The target is HigA, the antitoxin component of the HigAB toxin-antitoxin module from Rhizobium.

Target sequence: MFASDTSQELQNENEYRAALAEIRPYFEGEPDEGSDEAARFRMLFILIENYEAEHYPAVPAKATKTR

Starting minibinder: SLRREIERLADKYIARRKNLSPEERRVIKEIAVQAVLRVLENRIPEEVIFREHVRIAAEVIARNPDFDAERKKRVTMNSMLVVGAILIELERQQ

Backbone model:
Amino acid sequence: MFASDTSQELQNENEYRAALAEIRPYFEGEPDEGSDEAARFRMLFILIENYEAEHYPAVPAKATKTR
Amino acid sequence: SLRREIERLADKYIARRKNLSPEERRVIKEIAVQAVLRVLENRIPEEVIFREHVRIAAEVIARNPDFDAERKKRVTMNSMLVVGAILIELERQQ
């Protein structure tokens, strides 16, 4: 029932760079707790973090994703 | 010293954050100070800062009390906001 198939993942470097550019202004202004902006920041943070873990690991990433 | 200035700025920006426990605030400060120093000392490019921050946060969290997944995410995200604010303020002072 709660299988998550709505994956929001950055697909390529262009999307990744766009996400980095979009998240940047949030560091200059604190989003209000519970606002749409705070939700956007959290989503961007997770997207960027996942992309970097997969494509730019500082140490070897965990073995291939299990099914 | 530069470290003392970074610590002062970290205290300033952490104080603006709400709904954080004292332990979360302490960990956020440790992450933020370490991250800013590393960025400046190694001249880490802006494009790589997010990646380096996540790595430093993971290292600091591993050396501190066990946090569940939500607390780990909360301290990592809040410390990134603090780091960004510090770096922007330091750049303005140039």

All structures here were computed, as was every judgment of stronger, weaker or unchanged binding; nothing was measured.

## Round 1: R16E+I88Q

These mutations reversed a charge in the binder's first helix and made a hydrophobic site in its fourth polar. The parent, here the starting design, could not be placed reliably on the target, so neither residue had known partners. Predicted binding held steady. The variant's placement was equally uncertain, and the parent was kept.

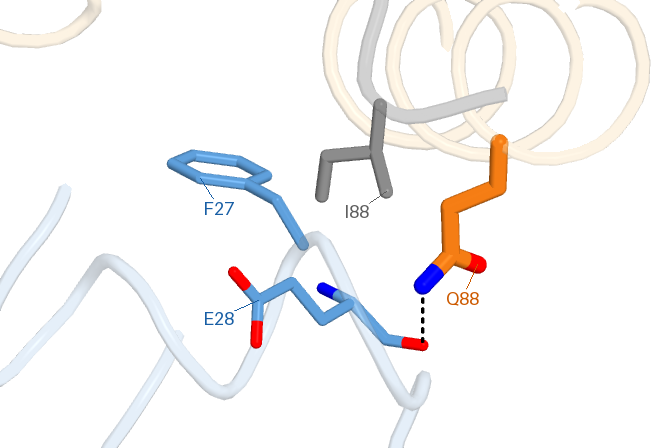
Binder mutation I88Q near target F27 and E28, with the old side chain gray, the new one orange and target residues blue. Dashes in these pictures mark polar contacts in a single prediction; the discussion ignores those that don't recur across predictions.

## Round 2: R55V+A85L

Binder R55 in helix 3 and A85 in helix 4, neither with assignable contacts, became more hydrophobic. Predicted affinity fell below the parent's, and the pair was dropped. There was still no dependable model of the complex to explain why.

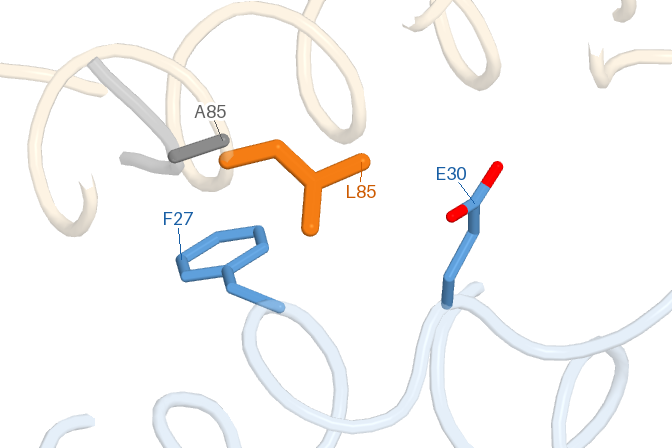
Binder mutation A85L near target F27 and E30.

## Round 3: F50V+R51H

Two neighbors in binder helix 3, their contacts still unknown, were given smaller side chains. The change greatly helped predicted binding, and this variant became the parent.

A defined interface appeared. Binder V50 nestled against target F45, I48 and E49, while H51 hydrogen-bonded to target E49 and lay against E52 and A53. Both made backbone hydrogen bonds with target E52. The smaller residues probably let the helices meet closely, though the round did not separate their contributions.

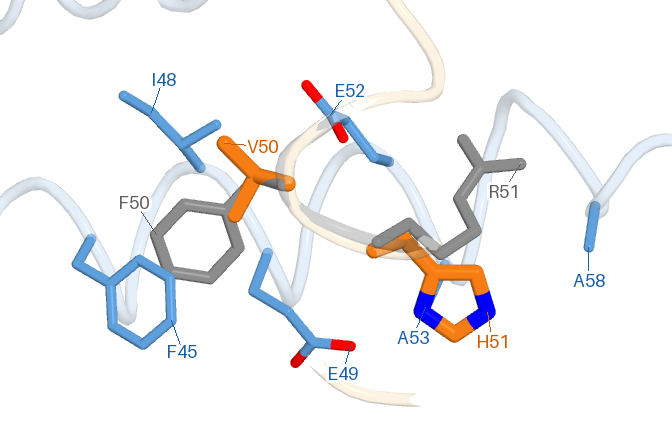
F50V+R51H near target F45, I48, E49, E52, A53 and A58, with the old binder superimposed on the new pose.

## Round 4: E41Y+L81A

Binder E41 in helix 2 had no lasting partner, whereas L81 in helix 4 rested on target F27, P31 and F41. With both mutations, the binder was expected to bind far worse, and they were discarded. The complex lost its defined arrangement. Removing leucine from an aromatic patch was the likelier cause, although E41Y may have contributed.

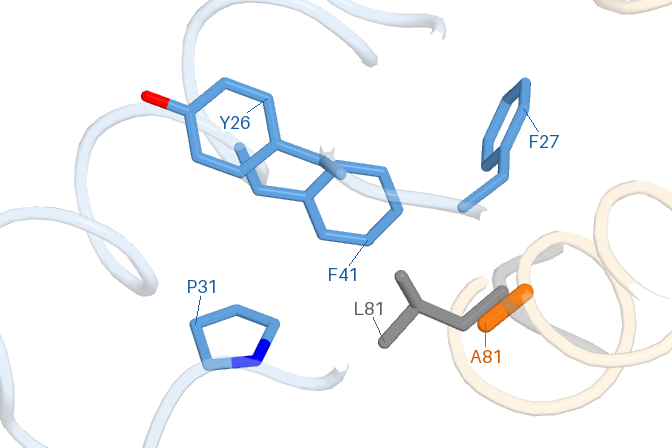
L81A beside target Y26, F27, P31 and F41.

## Round 5: V50N

Asparagine replaced the binder valine that sat against target F45, I48 and E49. Predicted binding worsened sharply, so valine stayed. This mutation alone left the binder without a reliable position. Asparagine is close to valine in size, suggesting that the site needed a nonpolar side chain as well as a compact one.

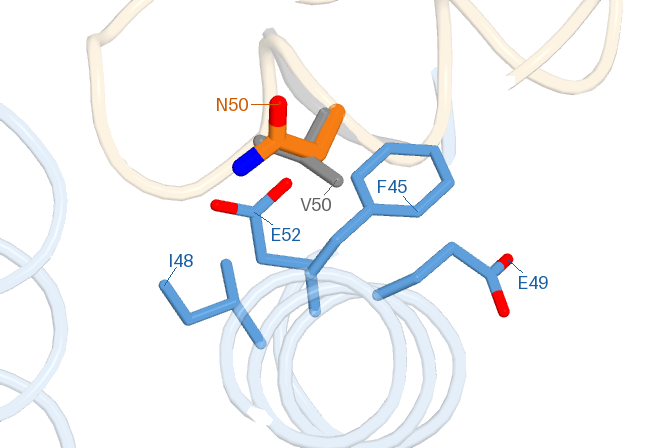
V50N near target F45, I48, E49 and E52, with the variant superimposed on the parent's pose.

## Round 6: Y13R+N42H

Binder Y13 in helix 1 made no persistent contact, and N42 in helix 2 only grazed target K65. Computed affinity rose above the parent's, and both mutations were carried forward. R13 formed a salt bridge with target E30, while H42 found no regular partner. The new charge pair was a plausible source of the gain, but was not tested alone.

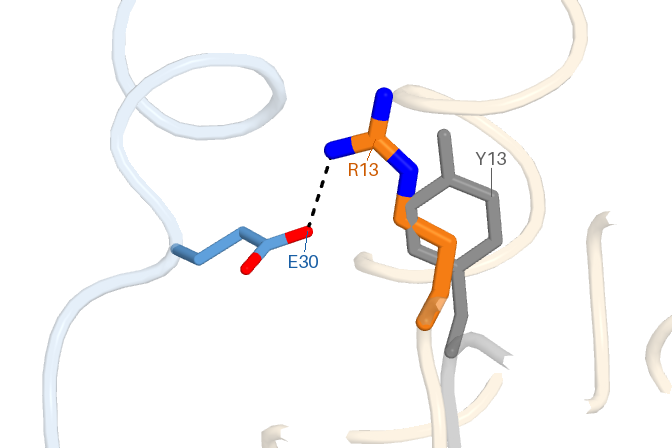
Y13R beside target E30.

## Round 7: A58K

Binder A58 in helix 3, which did not engage the target, became lysine. The change was neutral for predicted binding and was not kept. Lysine also found no partner, so its charge apparently added nothing here.

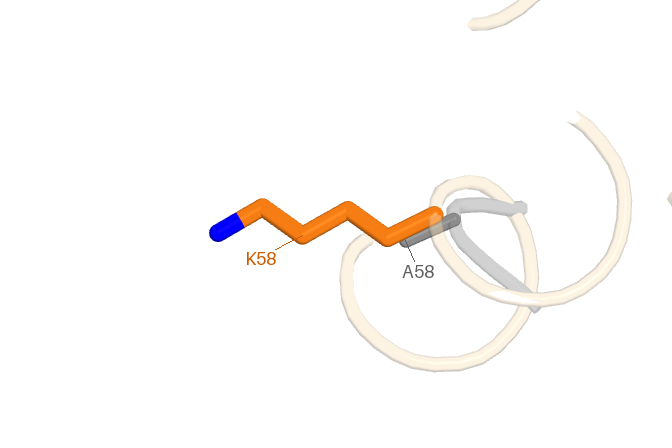
A58K, with no target residue close enough to draw.

## Round 8: E46Q+V50D

Binder E46, in the loop before helix 3, leaned on target L20, and V50 occupied the site at target F45, I48 and E49. Given these mutations, the binder was predicted to bind much more weakly, and the parent stood. No trustworthy pose remained. Aspartate would put a negative charge beside hydrophobic residues and target E49, a poor match consistent with round 5. The effect of E46Q could not be separated.

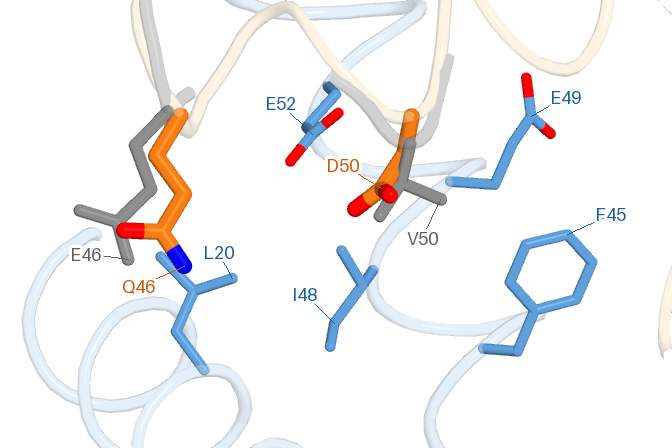
V50D+E46Q near target L20, F45, I48, E49 and E52, with the variant superimposed on the parent's pose.

## Round 9: V50F+E59Y

Phenylalanine returned to binder position 50, where valine met target F45, I48 and E49, and tyrosine replaced E59, a helix 3 residue with no stable contact. Modelled binding worsened greatly, and neither was retained. The binder's placement again became uncertain. The ring was probably too bulky for the valine site, though E59Y could not be ruled out.

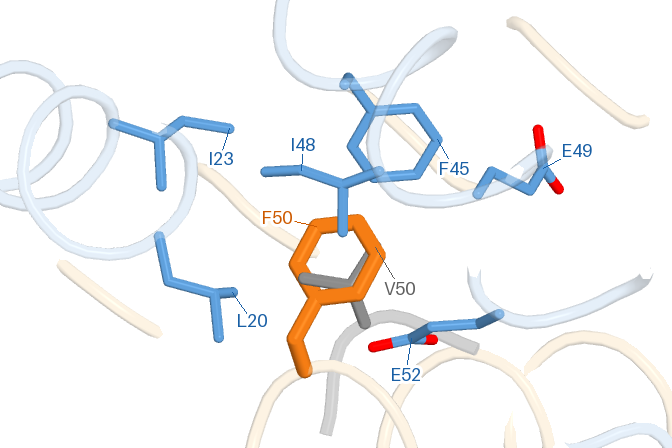
V50F near target L20, I23, F45, I48, E49 and E52.

## Round 10: V48Q

Binder V48, in the loop before helix 3, only brushed target E52, Y56, A58 and V59. Predicted affinity with glutamine stood above the parent's, making this the new parent. Q48 settled against target Y56. Its longer side chain may have turned several glancing contacts into a firmer one, while its amide could tolerate exposure to water.

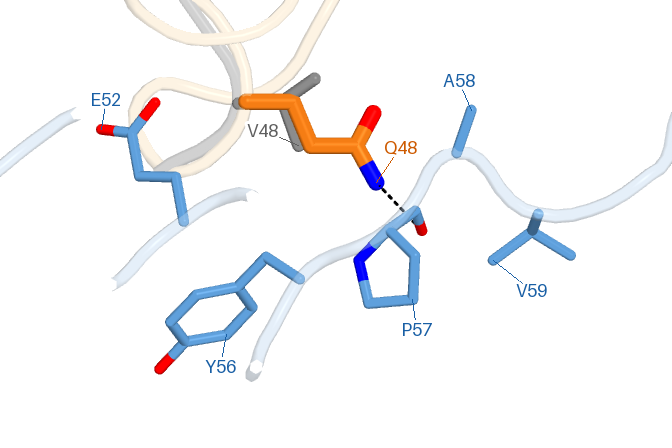
V48Q near target E52, Y56, P57, A58 and V59.

## Round 11: V50F+H51R

This pair restored the starting residues in binder helix 3. In the parent, V50 filled the site at target F45, I48 and E49, H51 hydrogen-bonded to target E49, and both made backbone hydrogen bonds with target E52. The change severely hurt predicted binding and was rejected.

The binder shifted. F50 touched the same patch and R51 lay against target E52 and Y56, but those hydrogen bonds were gone. Binder E46 left target L20, and binder E47 lost its salt bridge to target R17. New salt bridges, from binder E46 to target R24 and binder K73 to target E49, did not compensate, nor did binder L81 reaching target Y26. The larger side chains likely prevented the close fit.

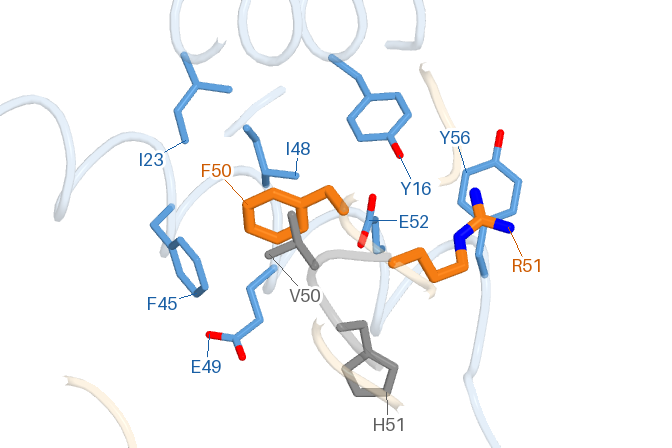
V50F+H51R near target Y16, I23, F45, I48, E49, E52 and Y56.

## Round 12: Q34E

Binder Q34 in helix 2, without a consistent target partner, gained a negative charge. The variant was expected to bind about as well as the parent, which was kept. Glutamate likewise stayed out of the interface.

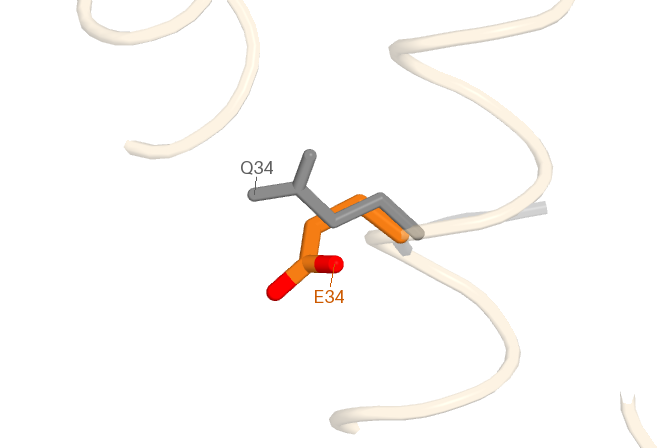
Q34E, with no target residue near enough to show.

## Round 13: D66G

Glycine replaced D66, a binder loop residue that did not engage the target. Predicted binding was essentially unchanged, and aspartate stayed. Glycine made no lasting contact either, and any added flexibility seemed not to matter.

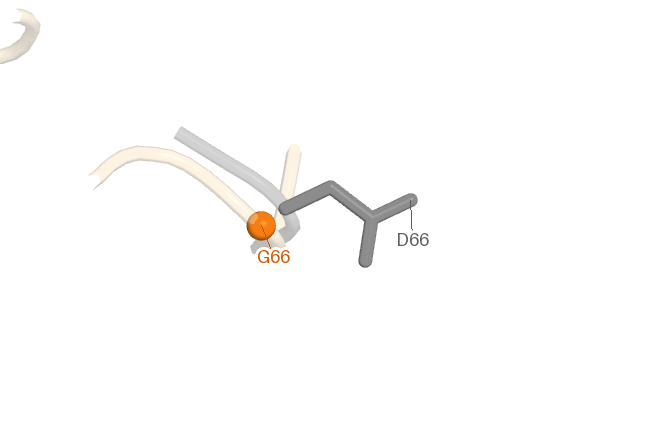
D66G, with no target residue within drawing range.

## Round 14: R71Q

Binder R71, early in helix 4 and lacking a regular partner, lost its charge. Computed affinity was level with the parent's, and the mutation was set aside. Glutamine was similarly unengaged, suggesting little role for this position in recognition.

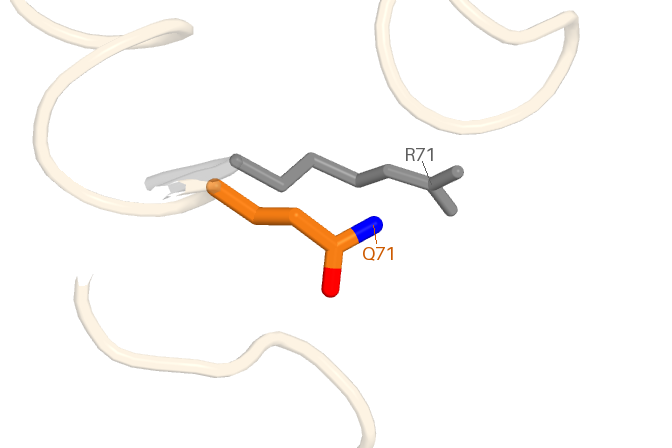
R71Q, with no target residue close enough to appear.

## Round 15: L81Q+I88V

In binder helix 4, L81 contacted target F27 and F41, and I88 lay against target R24, F27 and E28. The change was very damaging to predicted binding and was dropped. The complex could no longer be modelled with confidence. A polar residue at 81 and a shorter one at 88 probably loosened the cover over target F27. This agreed with round 4, though neither round isolated L81.

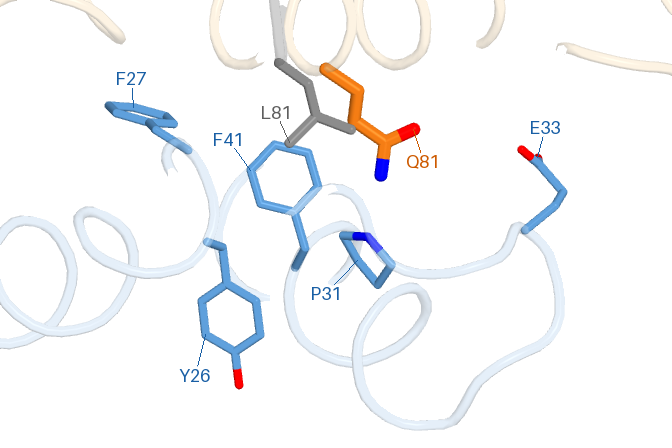
L81Q near target Y26, F27, P31, E33 and F41.

## Round 16: R43E

This mutation reversed the charge of binder R43, a loop residue with no sustained target contact. The variant was predicted to bind much like the parent and was not adopted. Glutamate found no partner either, which probably explained the indifference.

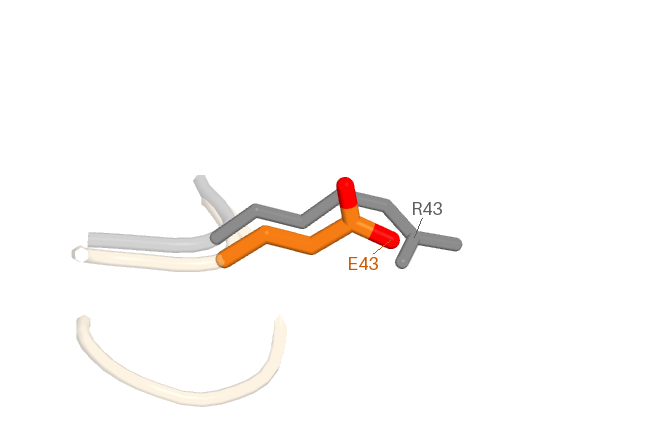
R43E, with no target residue near enough to draw.

## The resulting design and what the target asks for

The best design was the round 10 variant, carrying Y13R+N42H+V48Q+F50V+R51H. It had a confidently modelled interface and was predicted to bind far better than the start.

Final sequence: SLRREIERLADKRIARRKNLSPEERRVIKEIAVQAVLRVLEHRIPEEQIVHEHVRIAAEVIARNPDFDAERKKRVTMNSMLVVGAILIELERQQ

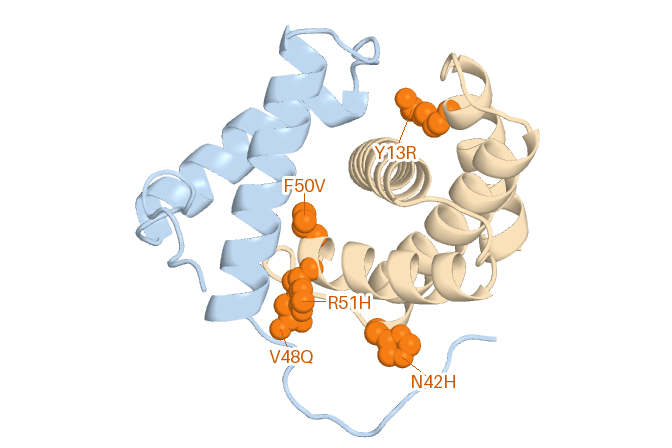
The whole final complex, with the target pale blue, the binder pale orange and side chains that differ from the start as orange spheres.

The predictions favored a compact, nonpolar residue at binder position 50, against target F45, I48 and E49. Valine suited it, while every variant introducing asparagine, aspartate or phenylalanine fared far worse. Beside it, histidine at 51 supplied a hydrogen bond to target E49, although its contribution was never isolated. Glutamine was favored over valine at 48, against target Y56.

The models also favored hydrophobic cover over target F27, F41 and F45, provided by binder V54, T76, M77, M80, L81 and I88. Of these, only L81 and I88 were mutated, always in pairs, and the results argued against shrinking them or making L81 polar.

Complementary charges bordered this core: binder E47 with target R17, E91 with target R24, R92 with target E28, and R16 with target E30. The bridge from binder R13 to E30 seen in round 6 was not among the final contacts, and the tolerance of R16E in round 1 predated a defined interface, so neither observation settled what E30 needs.

Mutations at binder positions 34, 43, 58, 66 and 71 made little predicted difference. The predictions favored preserving the close fit at 50 and 51 and the hydrophobic face of helix 4, and avoiding bulk, polarity or negative charge at position 50.